# Shaping a minibinder for a YadA-like protein

The target is a YadA-like family protein from Burkholderia ubonensis.

Target sequence: MNVAPGMNPTDAVNMSQLSAVQSNMNQVARRAYSGIAGAAALTMIPEVDPGKTLSVGFGTAGYQGYQAVAIGFTARITNNLKIKGGVAINGAGGNTYGAGASYQW

Starting binder sequence: SNFDFAGLSKEEQEELLRAAEVLKEKAPDIVKELKEEVAEILKENGDSKEEIEKMLEKVEETVEEIAEDIVDNVIEQLKANS

Folding the sequences together gives this model.
């Protein structure tokens, strides 16, 4: 077994375990930050205007160096009922989607 | 309704195509969530079971048409620009 000066085999194994935990934490952070960017991008899509029945749009956002692009729609089903849906994509893998509905009197 | 990609770069158009395809893939999940929320809203408003079912069908059809139309329009615009 060949280790650096001042380092024994047990230290090499412990450093490897620490490195694996760090790598896993970094990957979790990348996915979380990409998801936040995706959620933010979805919020930037404009809603359907009064007097219109359908709006399709897209948004973009960044968070902690991660970018996302989103596409979505808002549809007025009745005078009182709107629905919306959309998805966001990013470069770190994992896609975000969302859906919502509102009723107004 | 159609939307126009004429002002986008080729890279932006390709990203939008990817997003449109993901939207089509996720449309069943979006429909499921929308139907649950709309059903609850209409039940609280006092709508009959028949009225609720008719509205849920309209929601599903609307979302599926929108997802198809977005993908079809993006694909057609990419063919026209290539």
């Amino acid at each position: 077994m060949n280790v650096a000066p001042g380092m024994n085999p047990t230290d090499a194994v412990n450093m490897s375990q620490l490195s694996a935990v760090q790598s896993n934490m970094n990957q979790v952070a990348r996915r979380a930050y990409s998801g936040i960017a995706g959620a933010a991008a979805l919020t930037m899509i404009p809603e359907v205007d009064p007097g219109k029945t359908l709006s399709v749009g897209f948004g973009t956002a960044g968070y902690q160096g991660y970018q996302a692009v989103a596409i979505g729609f808002t549809a007025r089903i009745t005078n009182n009922l709107k629905i919306k849906g959309g998805v966001a994509i990013n470069g770190a893998g994992g896609n975000t989607y969302g859906a919502g509905a509102s009723y107004q009197w | 309704s159609n939307f126009d990609f004429a002002g986008l770069s080729k890279e932006e158009q390709e990203e939008l195509l990817r997003a449109a395809e993901v939207l089509k893939e996720k449309a069943p999940d979006i429909v499921k969530e929308l139907k649950e929320e709309v059903a609850e809203i209409l039940k609280e408003n006092g709508d009959s079971k028949e009225e609720i079912e008719k509205m849920l069908e309209k929601v599903e059809e609307t979302v599926e048409e929108i997802a198809e139309d977005i993908v079809d329009n993006v694909i057609e615009q990419l063919k026209a620009n290539s």

All structures and binding effects described here are computed, not measured.

## The middle of helix 1 and neighbouring helix 2

Problem: What do R18W and E33L in binder helix 1, with V59Y in helix 2, do to the starting design?

Solution: The mutant is predicted to bind far worse. Originally, R18 rests on target I89, E33 hydrogen-bonds to target Y97, and V59 grazes target I83. The mutant cannot be placed reliably on the target, so its contacts cannot reveal which change is responsible.

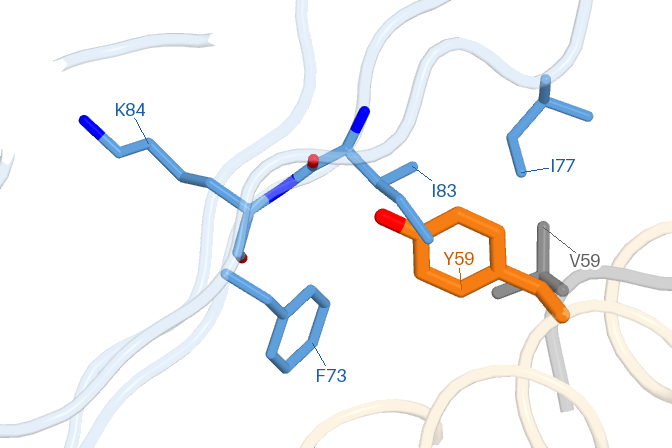
V59Y overlaid on the starting pose near target F73, I77 and I83, with the old side chain gray, the new one orange and target residues blue. Throughout, dashed lines are the polar contacts of just the one model drawn; a bond that most other predictions lack is treated as absent in the text.

Problem: How does the starting design respond to E12Q and K26L in helix 1?

Solution: The modelled interaction gets stronger, making this the current lead. Position 12 has no stable contact before or after. L26 meets target V87 and Y97 as lysine did, plausibly suiting these greasy neighbours because it carries no charge, though neither change is tested alone. Binder I30 gains contact with target Y97, while binder E33 loses its hydrogen bond there.

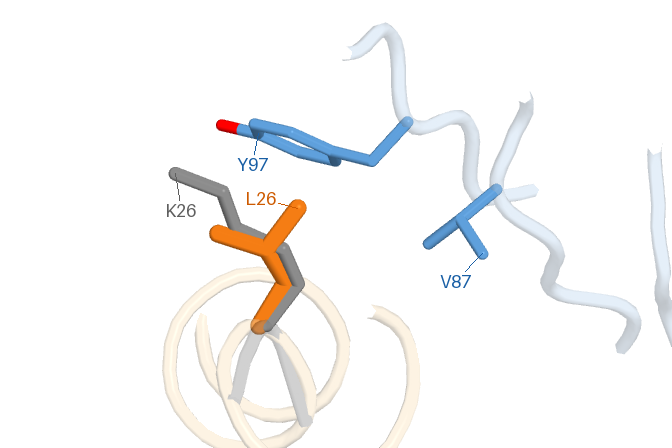
K26L beside target V87 and Y97.

Problem: What about I30F, one turn further along?

Solution: It is predicted to bind better and joins the current lead. Isoleucine leaned on target Y97, whereas phenylalanine covers target G86, V87 and A99. Glycine and alanine leave room on a sheet's surface, which a broad ring probably fills well.

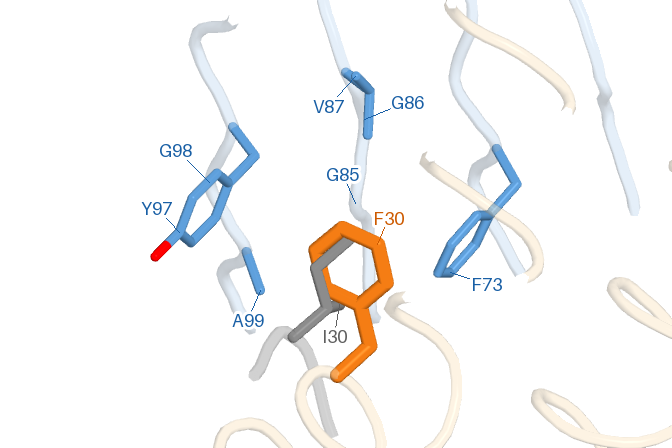
I30F among target G86, V87, Y97 and A99.

Problem: How does I66T in helix 2 fare?

Solution: The calculation strongly disfavors it. Threonine still reaches target L54 and F73, as isoleucine did, but it is smaller and bears a hydroxyl. The likely cost is a polar group sitting in an oily patch.

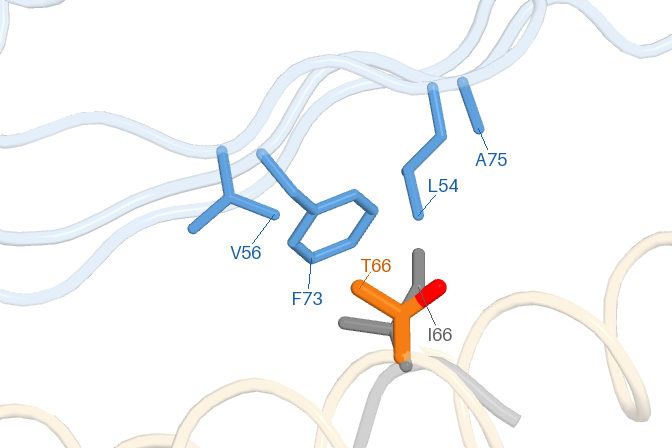
I66T next to target L54 and F73.

## The N-terminal region and its helical surroundings

Problem: What comes of L8Q in the binder's opening loop, with Q12Y and E15L in helix 1?

Solution: The mutant is inferior by the score and is set aside. Y12 and L15 both retain contact with target V69, and L15 adds target N90, while Q8 loses leucine's faint touch on target T60. These modest shifts do not clearly explain the decline.

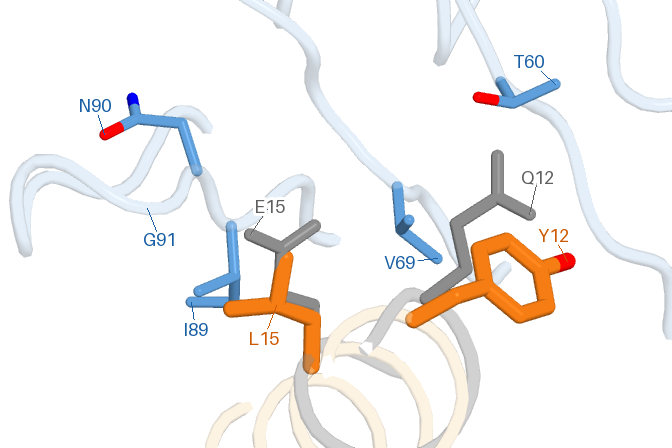
E15L and Q12Y near target V69 and N90.

Problem: What happens with A19V in helix 1 and I70L in helix 2?

Solution: Predicted binding becomes much worse. In the current lead, A19 sits against target V87 and I89, and I70 against target L54 and V56. The mutant has no dependable pose. These sites may be sensitive to shape even when a replacement stays hydrophobic, but the two effects cannot be separated.

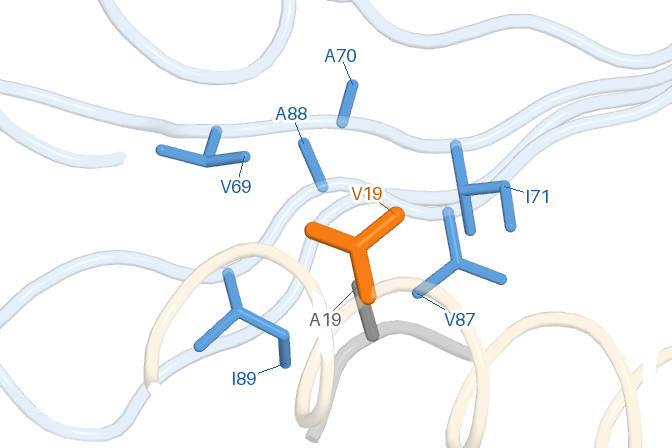
A19V superimposed on the current lead's pose, near target I71, V87 and I89.

Problem: Where do D4R in the loop and E33T in helix 1 take the design?

Solution: The modelled interaction weakens. R4 only brushes target F58, where aspartate had no lasting contact, and T33 keeps just a trace of glutamate's packing against target A99. Threonine may be too short, although the charge reversal at position 4 could also matter.

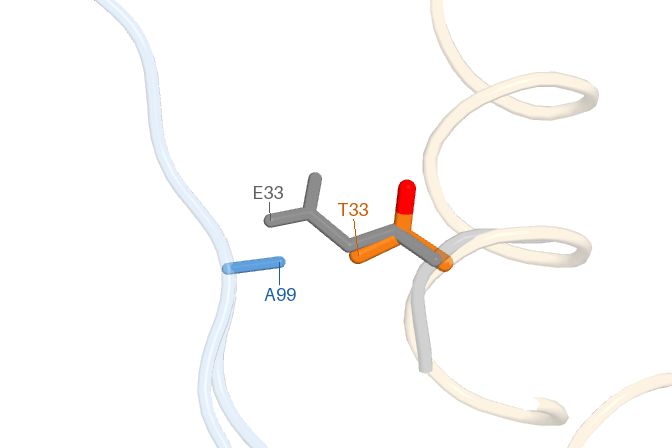
E33T beside target A99.

Problem: What is the effect of F3L in the loop plus M55A in helix 2?

Solution: Predicted binding is about the same, and the current lead stays. L3 keeps target V56 and trades target F58 for G57. A55 gives up most of methionine's contact with target I77, T78 and L81. Gains elsewhere, including a hydrogen bond from binder N45 to target Y103, may compensate.

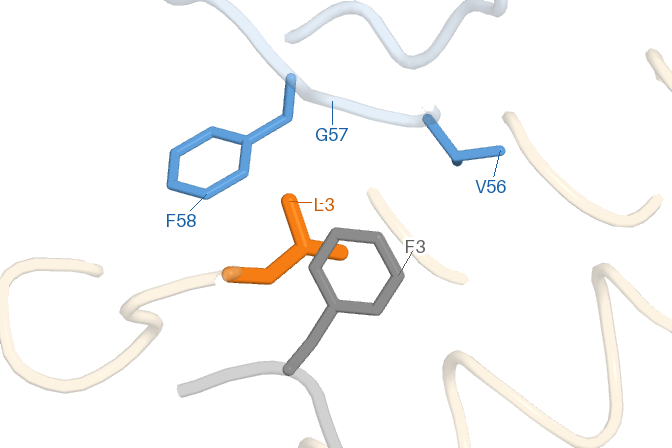
F3L alongside target V56, G57 and F58.

## The two helices across the target's sheet

Problem: How do F30Y and E33H in helix 1 compare with the current lead?

Solution: Together they are expected to hurt. Both positions still contact target A99. Y30 gains a hydrogen bond to the backbone of target G86 but loses phenylalanine's packing on target G86 and V87. That bond may not repay the lost fit, though H33 could share the blame.

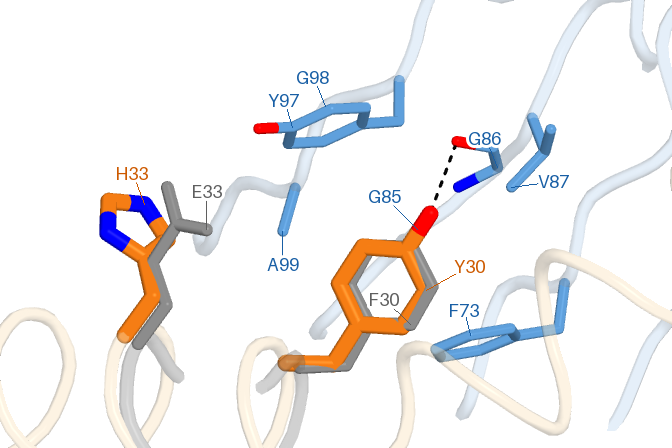
F30Y and E33H near target G86, V87 and A99.

Problem: What does K58R in helix 2 do alone?

Solution: It is roughly level by the score and is not adopted here. Arginine lies against target I77 as lysine did, but lacks lysine's hydrogen bond to that residue's backbone, suggesting the bond is not decisive.

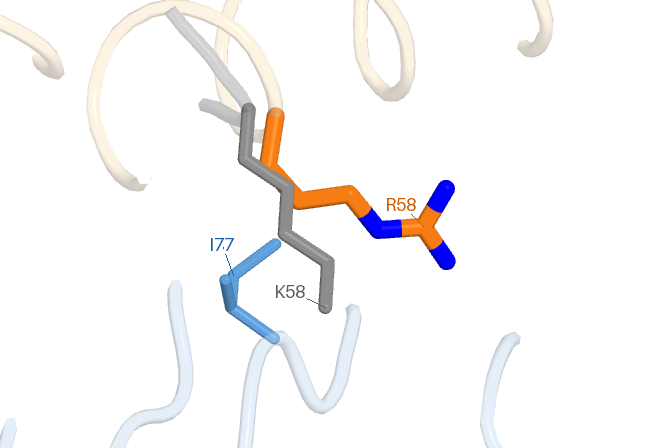
K58R next to target I77.

Problem: And if K58R is paired with F30P?

Solution: The mutant is predicted to bind far worse, with no trustworthy pose. Since K58R alone is neutral, proline is the likely cause. It removes the ring covering target G86, V87 and A99, and lacks the backbone NH that helps hold a helix together.

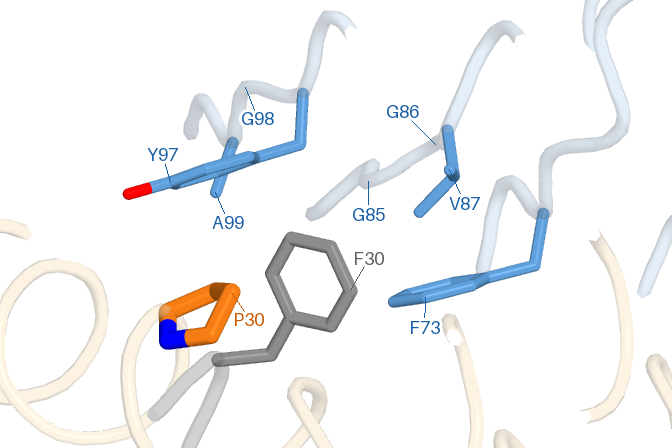
F30P overlaid on the current lead's pose, near target G86, V87 and A99.

Problem: What follows from R18W in helix 1 and I66F in helix 2?

Solution: The modelled interaction gets much weaker. W18 keeps target I89 and adds G93, while F66 keeps target L54 and F73 and adds V56. However, binder L23 loses target F73, and binder M55 loses target L81. The bulky rings may disturb the surrounding fit, but neither is tested by itself.

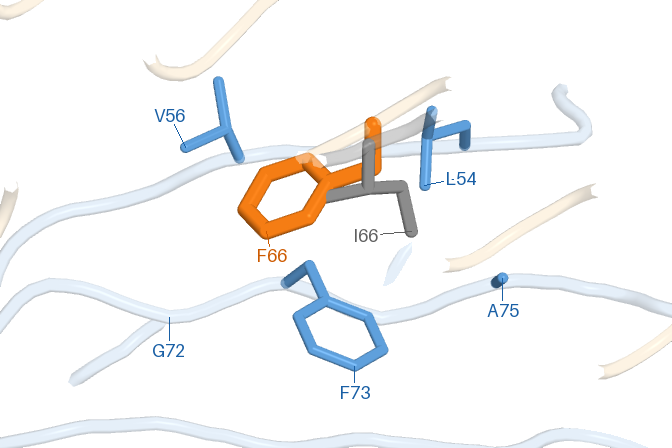
I66F among target L54, V56 and F73.

Problem: How do L42M and N45D, late in helix 1, work with K58A in helix 2?

Solution: They are heavily disfavored by the calculation. In the current lead, L42 and N45 rest on target Y103, and K58 engages target I77. Adding a negative charge beside an aromatic ring while shortening position 58 might loosen this end, but without a reliable mutant pose that remains a guess.

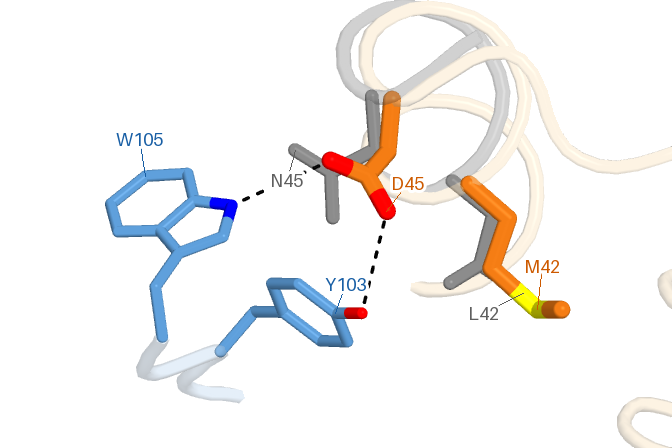
N45D and L42M near target Y103 and W105.

## Along the length of helix 1

Problem: What results from A19Y, A20R and E37L, all in helix 1?

Solution: The mutant is far inferior by the score. Y19 hydrogen-bonds to the backbone of target V69 and meets target V69, I71 and I89, but loses V87. R20 gives up alanine's contact with target I71, and L37 settles on target G100. Binder F5, E15 and L16 also lose contacts, hinting that the larger side chains crowd this region.

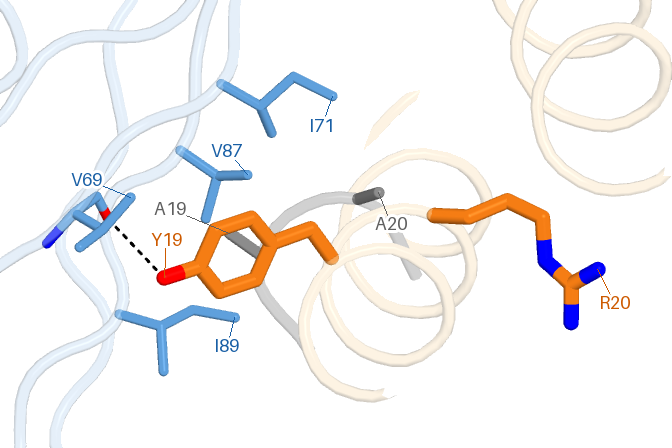
A19Y and A20R near target V69, I71, V87 and I89.

Problem: What about E15M and E37Q in helix 1, together with K58R?

Solution: The calculation favors this mutant, and all three changes enter the current lead. Where E15 touched only target V69, M15 spreads across target Q67, A68, V69, I89 and N90. E37 merely skimmed the sheet, but Q37 lies on target G100 and hydrogen-bonds to the backbone of target A99 and A101. Its amide can donate as well as accept such bonds. R58 retains lysine's bond to target I77, and binder Q12 gains one to target Q67. With K58R neutral alone, the benefit probably comes from M15, Q37 or both.

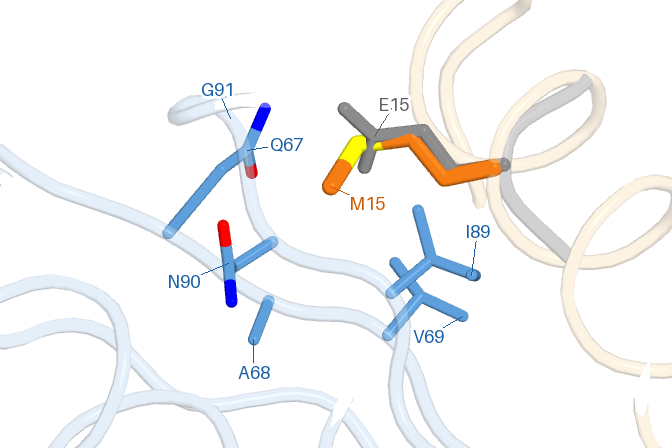
E15M among target Q67, A68, V69, I89 and N90.

Problem: How does the design respond to L8F in the loop, with L23F and Q37R in helix 1?

Solution: Predicted binding hardly moves, so the changes are not kept. F8 stays on target F58, and F23 keeps target V87 while swapping I71 for F73. R37 loses glutamine's backbone bonds and only grazes target A101. Either the new rings offset that loss, or those bonds contribute little.

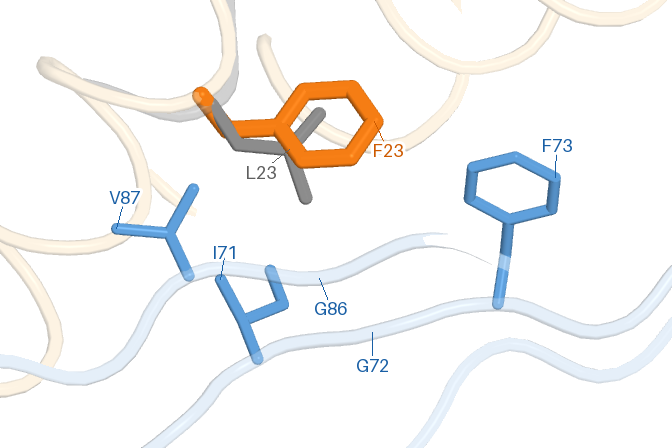
L23F near target I71, F73 and V87.

## What this target wants

The best design carries E12Q, E15M, K26L, I30F, E37Q and K58R. It is predicted to bind far better than the starting design, and its interface is modelled with confidence.

Final binder sequence: SNFDFAGLSKEQQEMLLRAAEVLKELAPDFVKELKEQVAEILKENGDSKEEIEKMLERVEETVEEIAEDIVDNVIEQLKANS

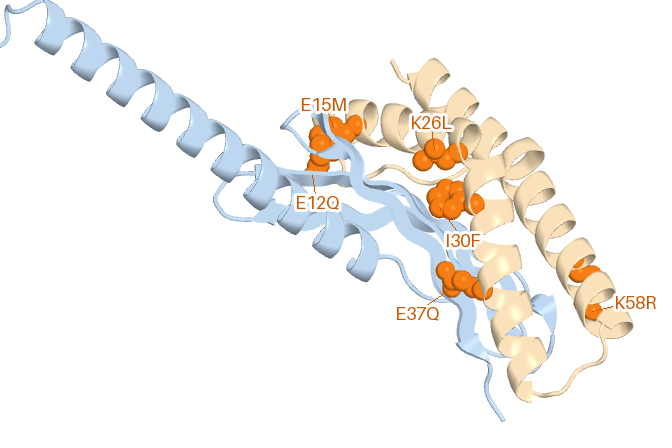
The whole final complex, with the target pale blue, the binder pale orange and side chains that differ from the start as orange spheres.

The predictions favor a mostly hydrophobic helical face fitted closely to the target's sheet. The clearest evidence is for phenylalanine at binder position 30, over target G86, V87 and A99, and isoleucine at 66, against target L54 and F73.

Grouped changes give softer support to a flexible methionine at binder position 15, leucine at 26 beside target Y97, and glutamines at 12 and 37 for hydrogen bonding. Position 58 accepts lysine or arginine beside target I77. The predictions also favor retaining the binder's small A19 and A20, its I70 against target L54 and V56, and its L42 and N45 against target Y103.

The calculations argue against threonine at binder position 66 and proline at 30. Less certainly, they discourage tyrosine at 30, bulky rings at 18 and 66, enlarging A19, and replacing E33. Several disfavored mutants gain a contact or hydrogen bond, so in these models an added interaction seems worthwhile only when the surrounding fit largely survives.